# Designing a minibinder against a Psychrobacter HEPN domain-containing protein

How do you grip a helical surface where lysines and arginines surround exposed hydrophobic side chains? A binder must cover the greasy parts without stranding charges away from water. That is the problem this Psychrobacter HEPN domain-containing protein poses for an 81-residue minibinder.

Target: MSVSNSDLEGAAARLFPQPEMIIDEATQRACVNRKYYITYHCLLSIIEEHFPSYDMSNEGMFGNTGSHNRVYLVFDDIYKNTKCKNAQRLSIKFTNFLSKRHKADYALNEDFSEFDYKQALKFAIDIPELADNIAEVQKQKAI

Starting binder: SREEQFALGRRLYRKRLARAESEEEAEDIRDIYSFLSEAARRGNENALTALTTLYGNPEEDVADILASALYDAVDASYLFQ

Every structure and binding effect here is computed, not measured. Each design modifies the template, the best binder so far, which stays in place until beaten. Swapped residues always belong to the binder.

1. Arg42→Glu, Val74→Thr and Leu79→Tyr: Arg42 grazes the target near His102, Leu79 rests against that histidine, and Val74 has no steady partner. Is binding stronger or weaker? Prediction: Far weaker. No reliable complex emerges, so contacts cannot explain the loss.

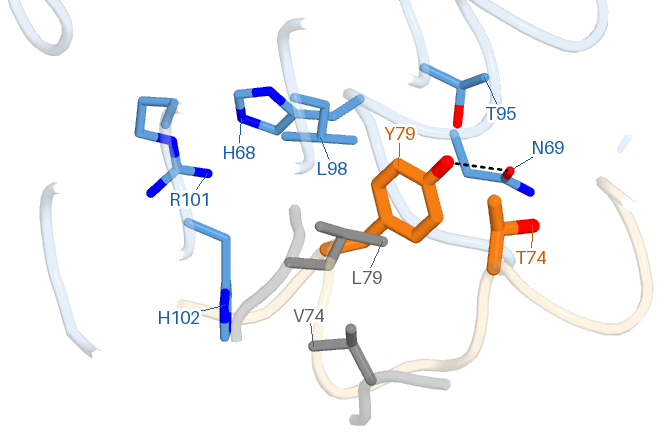
Leu79→Tyr and Val74→Thr near target Leu98 and His102, with old side chains gray, new ones orange and target residues blue. Here and below, any dashes link polar atoms that lie close in one sampled model; the text goes by what most predictions agree on, which may be fewer bonds.

2. Asp31→Tyr, Phe35→Tyr and Ala63→Leu: Asp31 pairs with target Lys93, Phe35 covers target Thr95, Asn96 and Ser99, and Ala63 shares a backbone hydrogen bond with target Tyr72. Does affinity improve? Prediction: No, it drops sharply. The binder cannot be placed confidently; lost charge or added bulk could be responsible.

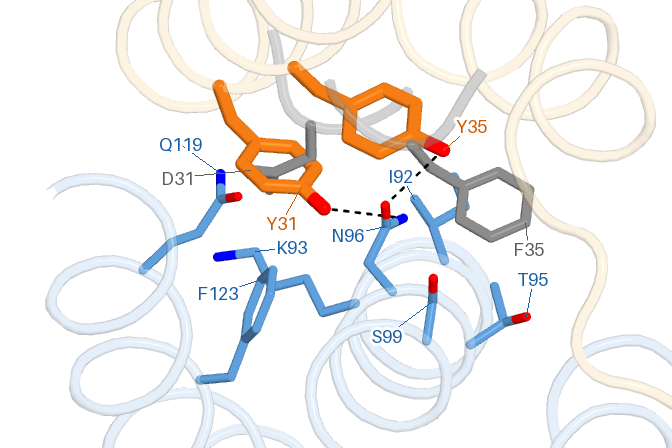
Asp31→Tyr and Phe35→Tyr near target Lys93 and Asn96.

3. Arg19→Gln, Asp28→Glu and Ser34→Ala: Arg19 lacks a steady partner, Asp28 forms a salt bridge with target Arg89, and Ser34 hydrogen-bonds to target Gln119. How does this compare with the template? Prediction: It binds far worse. Its placement is uncertain, perhaps because alanine lacks the hydroxyl or glutamate overreaches.

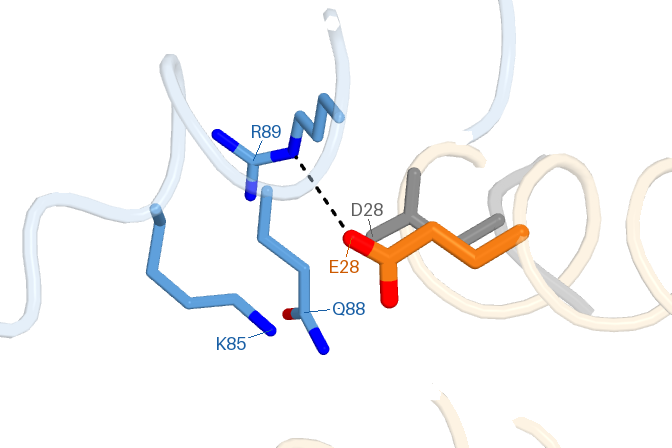
Asp28→Glu near target Lys85 and Arg89.

4. Leu8→Ala, Asn44→Ser and Ala63→Ser: only Ala63 has a steady contact, with target Tyr72. Stronger or weaker? Prediction: Stronger, and this becomes the template. Ser63 brushes target Tyr79, Gln88 and their neighbours, while binder Arg41 gains a salt bridge to target Glu110. A small hydroxyl plausibly suits this polar patch, though no swap is tested alone.

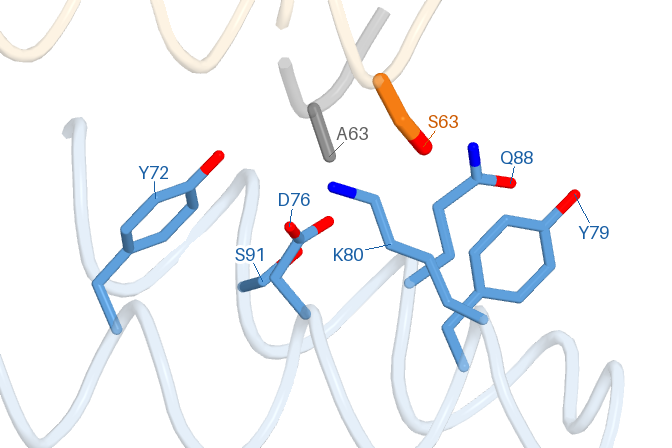
Ala63→Ser near target Tyr72, Tyr79 and Gln88.

5. Glu27→Ser, Asp28→Glu and Arg41→Trp: on the target, Glu27 pairs with Lys93 and Lys122, Asp28 with Arg89, and Arg41 with Glu110. Can you tell whether affinity improves? Prediction: It falls steeply. No convincing complex forms, possibly because several salt bridges are disturbed together.

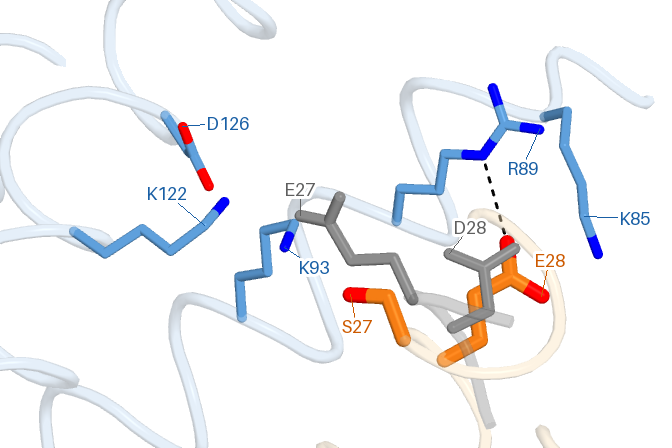
Asp28→Glu and Glu27→Ser near target Arg89, Lys93 and Lys122.

6. Asp28→Ala and Arg42→Tyr: Asp28 pairs with target Arg89, and Arg42 skims target His102 and Glu110. How does binding compare? Prediction: It is far worse. The new contacts are unresolved, but both swaps remove a charge that may complement the target.

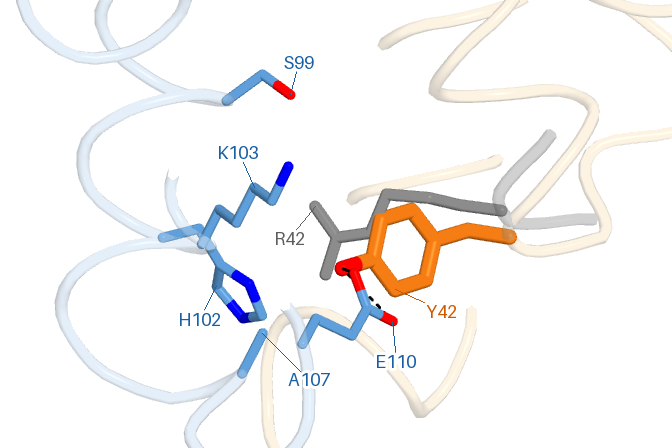
Arg42→Tyr near target His102 and Glu110.

7. Arg41→Asn, Arg42→Ser and Tyr78→Leu: both arginines lie by target Glu110, and Tyr78 leans on target Asn69. Which word fits, stronger or weaker? Prediction: Weaker. Asn41 and Ser42 find no steady partners, and Leu78 only grazes target Thr65. The short polar side chains probably lack arginine's reach as well as its charge.

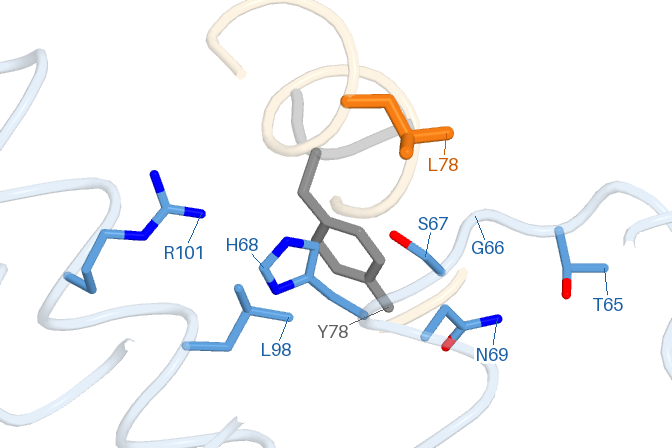
Tyr78→Leu near target Thr65 and Asn69.

8. Arg41→Glu and Arg42→Asn: Arg41 pairs with target Glu110 but also sits near the target's positive Lys103, and Arg42 brushes both. Does affinity rise? Prediction: No, it drops. Glu41 makes no steady contact, and Asn42 merely skims target Glu110. The lost salt bridge seems to outweigh any relief from repulsion.

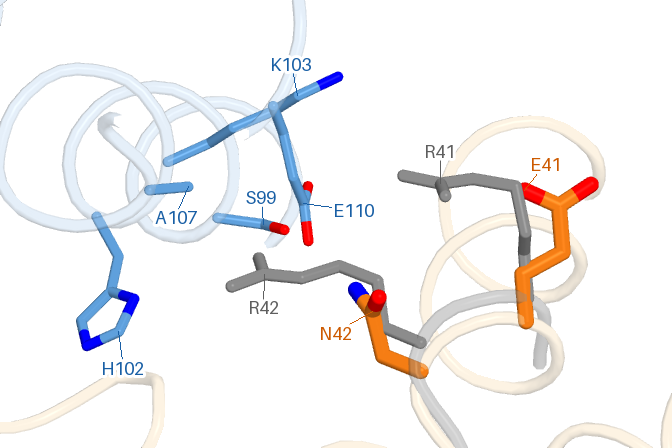
Arg42→Asn and Arg41→Glu near target Lys103 and Glu110.

9. Glu38→Trp, Asp64→Val and Tyr78→Trp: Glu38 pairs with target Lys103, Asp64 grazes target Lys80, and Tyr78 meets target Asn69. How does this fare against the template? Prediction: It binds far worse. Trp38 and Trp78 settle against target Ser99 and His102 respectively, Val64 disengages, and binder Arg41 loses its salt bridge. The new packing apparently cannot repay the lost charge pairs.

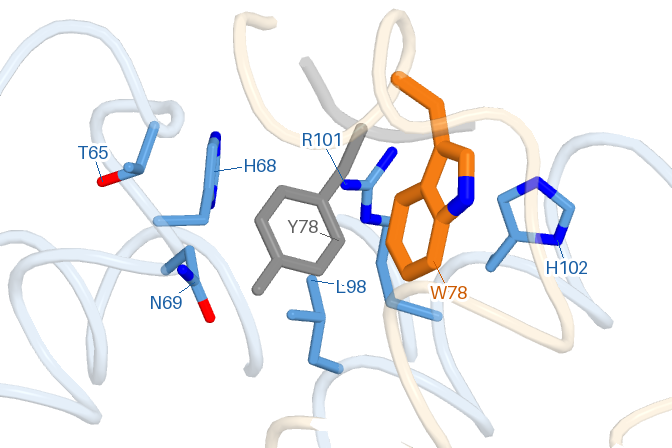
Tyr78→Trp near target Asn69 and His102.

10. Glu24→Tyr, Phe35→Glu and Ser63→Ile: Glu24 lies against target Arg89, Phe35 covers target Thr95, Asn96 and Ser99, and Ser63 brushes target Gln88. Stronger or weaker? Prediction: Much weaker. No dependable arrangement appears. Burying a carboxylate in place of a ring is one likely cost.

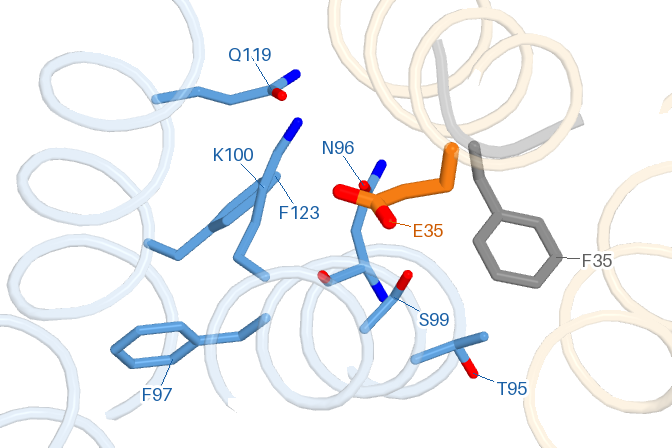
Phe35→Glu, laid onto the earlier design's pose, near target Thr95, Asn96 and Ser99.

11. Arg10→Lys, Leu66→Ile and Val74→Lys: Arg10 has no steady partner, Leu66 skims target Tyr72 and Ile92, and Val74 grazes target Leu98. Would you say affinity improves? Prediction: Yes, and this becomes the template. The binder shifts: Ile66 nestles against target Gln88 and Ile92, Lys74 brushes target Tyr72, and binder Ser63 hydrogen-bonds to target Gln88. Isoleucine's branching near the backbone may fit better, although the other swaps could contribute.

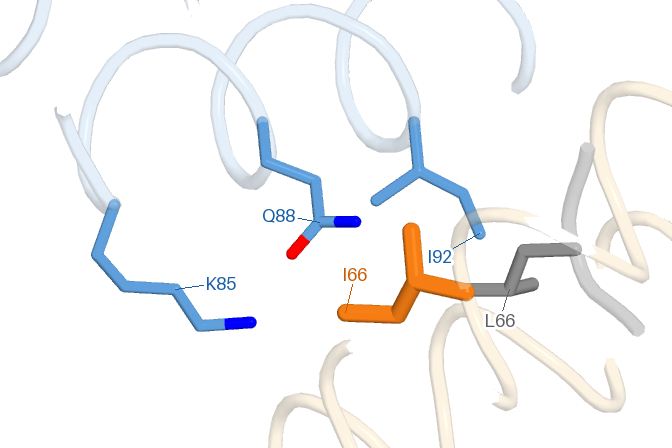
Leu66→Ile near target Gln88 and Ile92, with the old binder laid onto the new pose.

12. Phe35→Asn, Glu38→Met and Ile66→Val: Phe35 and Ile66 both press on target Ile92, while Glu38 skims target Ser99. How does binding compare now? Prediction: It is far worse. In a shifted pose, Asn35 hydrogen-bonds to the target's Thr95 and Ile92 backbone, Met38 stays marginal, and Val66 loses contact. Hydrogen bonds seem a poor substitute for hydrophobic cover here.

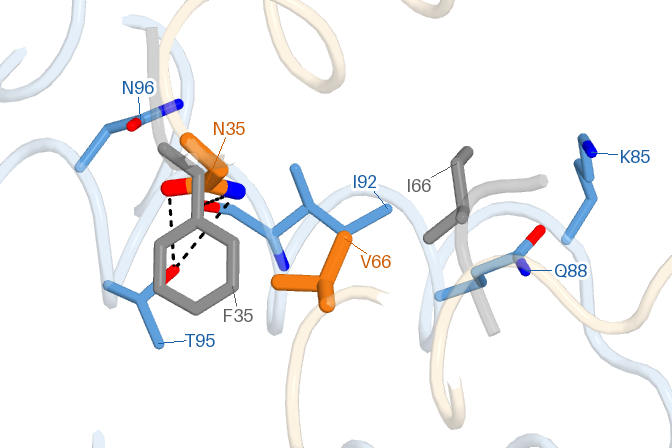
Phe35→Asn and Ile66→Val near target Ile92 and Thr95.

13. Arg42→Glu, Ile66→Tyr and Ser77→Ile: Arg42 now hydrogen-bonds to the target's His102 and Ser99 backbone, Ile66 meets target Gln88 and Ile92, and Ser77 touches target Tyr72. Stronger or weaker? Prediction: Weaker. Ile77 reaches target Thr95, but Tyr66 disengages and Glu42 faces target Glu110. Repulsion and lost contacts probably both count.

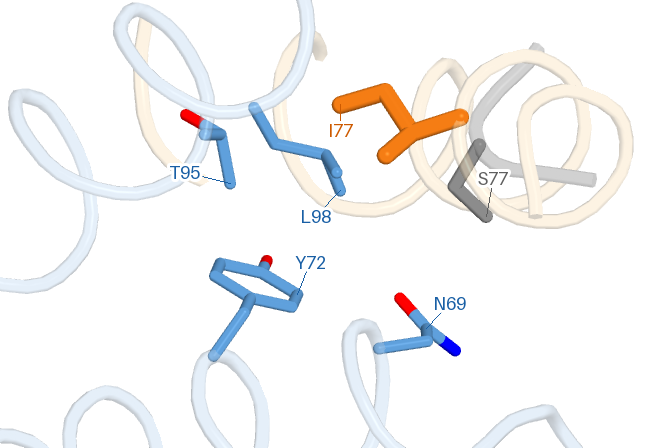
Ser77→Ile near target Tyr72 and Thr95.

14. Ile66→Ser, Lys74→Arg and Tyr78→Arg: Ile66 rests on target Gln88 and Ile92, Lys74 grazes target Tyr72, and Tyr78 skims target Thr65 and Asn69. Does affinity improve? Prediction: No, it drops. The pose shifts, Ser66 moves to target Tyr79 and Lys80, and neither new arginine finds a steady partner. Serine is presumably too small and polar to replace isoleucine.

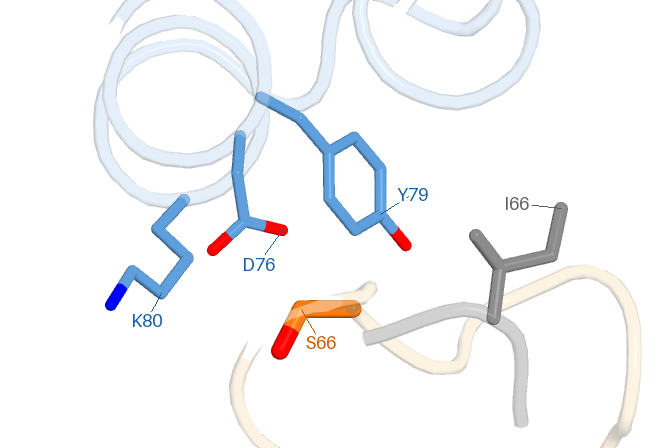
Ile66→Ser near target Tyr79 and Lys80, with the old binder laid onto the new pose.

15. Asp28→Gln, Glu38→Asn and Ser77→Leu: Asp28 bridges target Lys85 and Arg89, Glu38 brushes target Ser99, and Ser77 touches target Tyr72. How does this compare with the template? Prediction: It binds far worse. Gln28 lies against target Ile92, while Asn38 and Leu77 hold nothing steadily. Losing the aspartate's salt bridges is a likely cause.

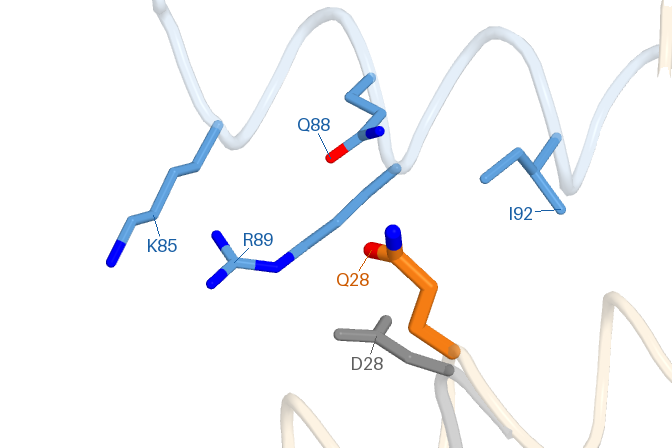
Asp28→Gln near target Lys85, Arg89 and Ile92.

16. Phe6→Leu and Asp72→Val: these sit in binder helices 1 and 4, and neither touches the target steadily. Stronger or weaker? Prediction: Far stronger, and this becomes the template. The new residues also lack steady contacts. Elsewhere, binder Ser63 and Ala73 gain hydrogen bonds with target Tyr79 and Tyr72 respectively, binder Leu70 meets target Ser91, and some other contacts lapse. The helices may settle differently, but contacts alone do not explain so large a gain.

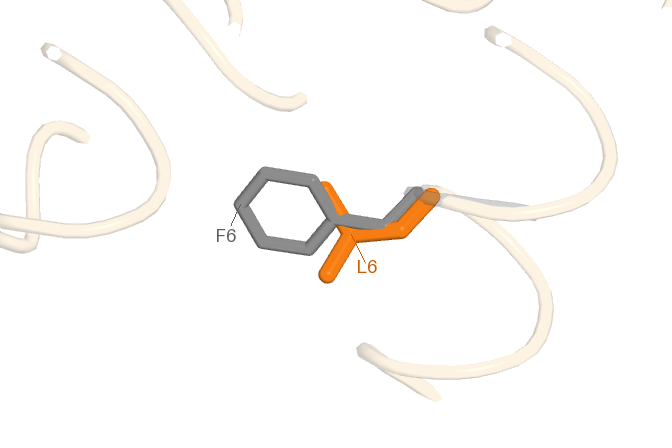
Phe6→Leu, with no target residue close enough to draw.

17. Asp28→Pro, Ile66→Leu and Phe80→Trp: Asp28 bridges target Lys85 and Arg89, Ile66 meets target Gln88 and Ile92, and Phe80 covers target Leu98, Ser99 and His102. Does affinity improve? Prediction: No, it drops sharply. Leu66 and Trp80 keep the same partners, but Pro28 loses contact, and binder Glu27 parts from target Lys122. Proline removes the charge and may distort helix 2.

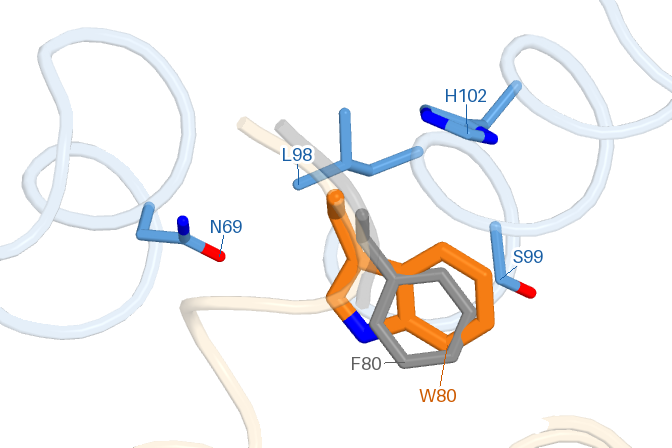
Phe80→Trp near target Leu98, Ser99 and His102.

Design 16 is the best overall, predicted to bind far better than the start. It carries Phe6→Leu, Leu8→Ala, Arg10→Lys, Asn44→Ser, Ala63→Ser, Leu66→Ile, Asp72→Val and Val74→Lys.

Final binder: SREEQLAAGKRLYRKRLARAESEEEAEDIRDIYSFLSEAARRGSENALTALTTLYGNPEEDVSDIIASALYVAKDASYLFQ

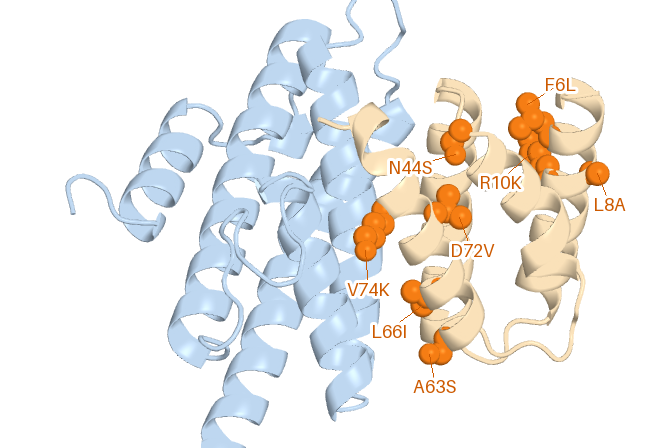
The final complex, with the target pale blue, the binder pale orange and side chains that differ from the start as orange spheres.

What does this target want? Because swaps come in groups, each positional preference is an inference. On binder helix 2, the predictions favor acids at 24, 27, 28 and 31, facing target Lys85, Arg89, Lys93 and Lys122. Further along, they favor phenylalanine at 35 against target Thr95, and arginines at 41 and 42 reaching target Glu110 and His102.

On helix 4, they favor a small hydrogen-bonding serine at 63, isoleucine at 66 and leucine at 70 around target Ile92, and phenylalanine at 80 over target Leu98.

They disfavor replacing binder Asp28, even with glutamate, as well as polar replacements at 35, bulky hydrophobic groups at 63 or 77, and loss of either arginine. Every design that alters binder Glu38 or Tyr78 is also predicted to bind less well. Positions without steady target contact still deserve attention, since the largest predicted gain comes from a pair of them.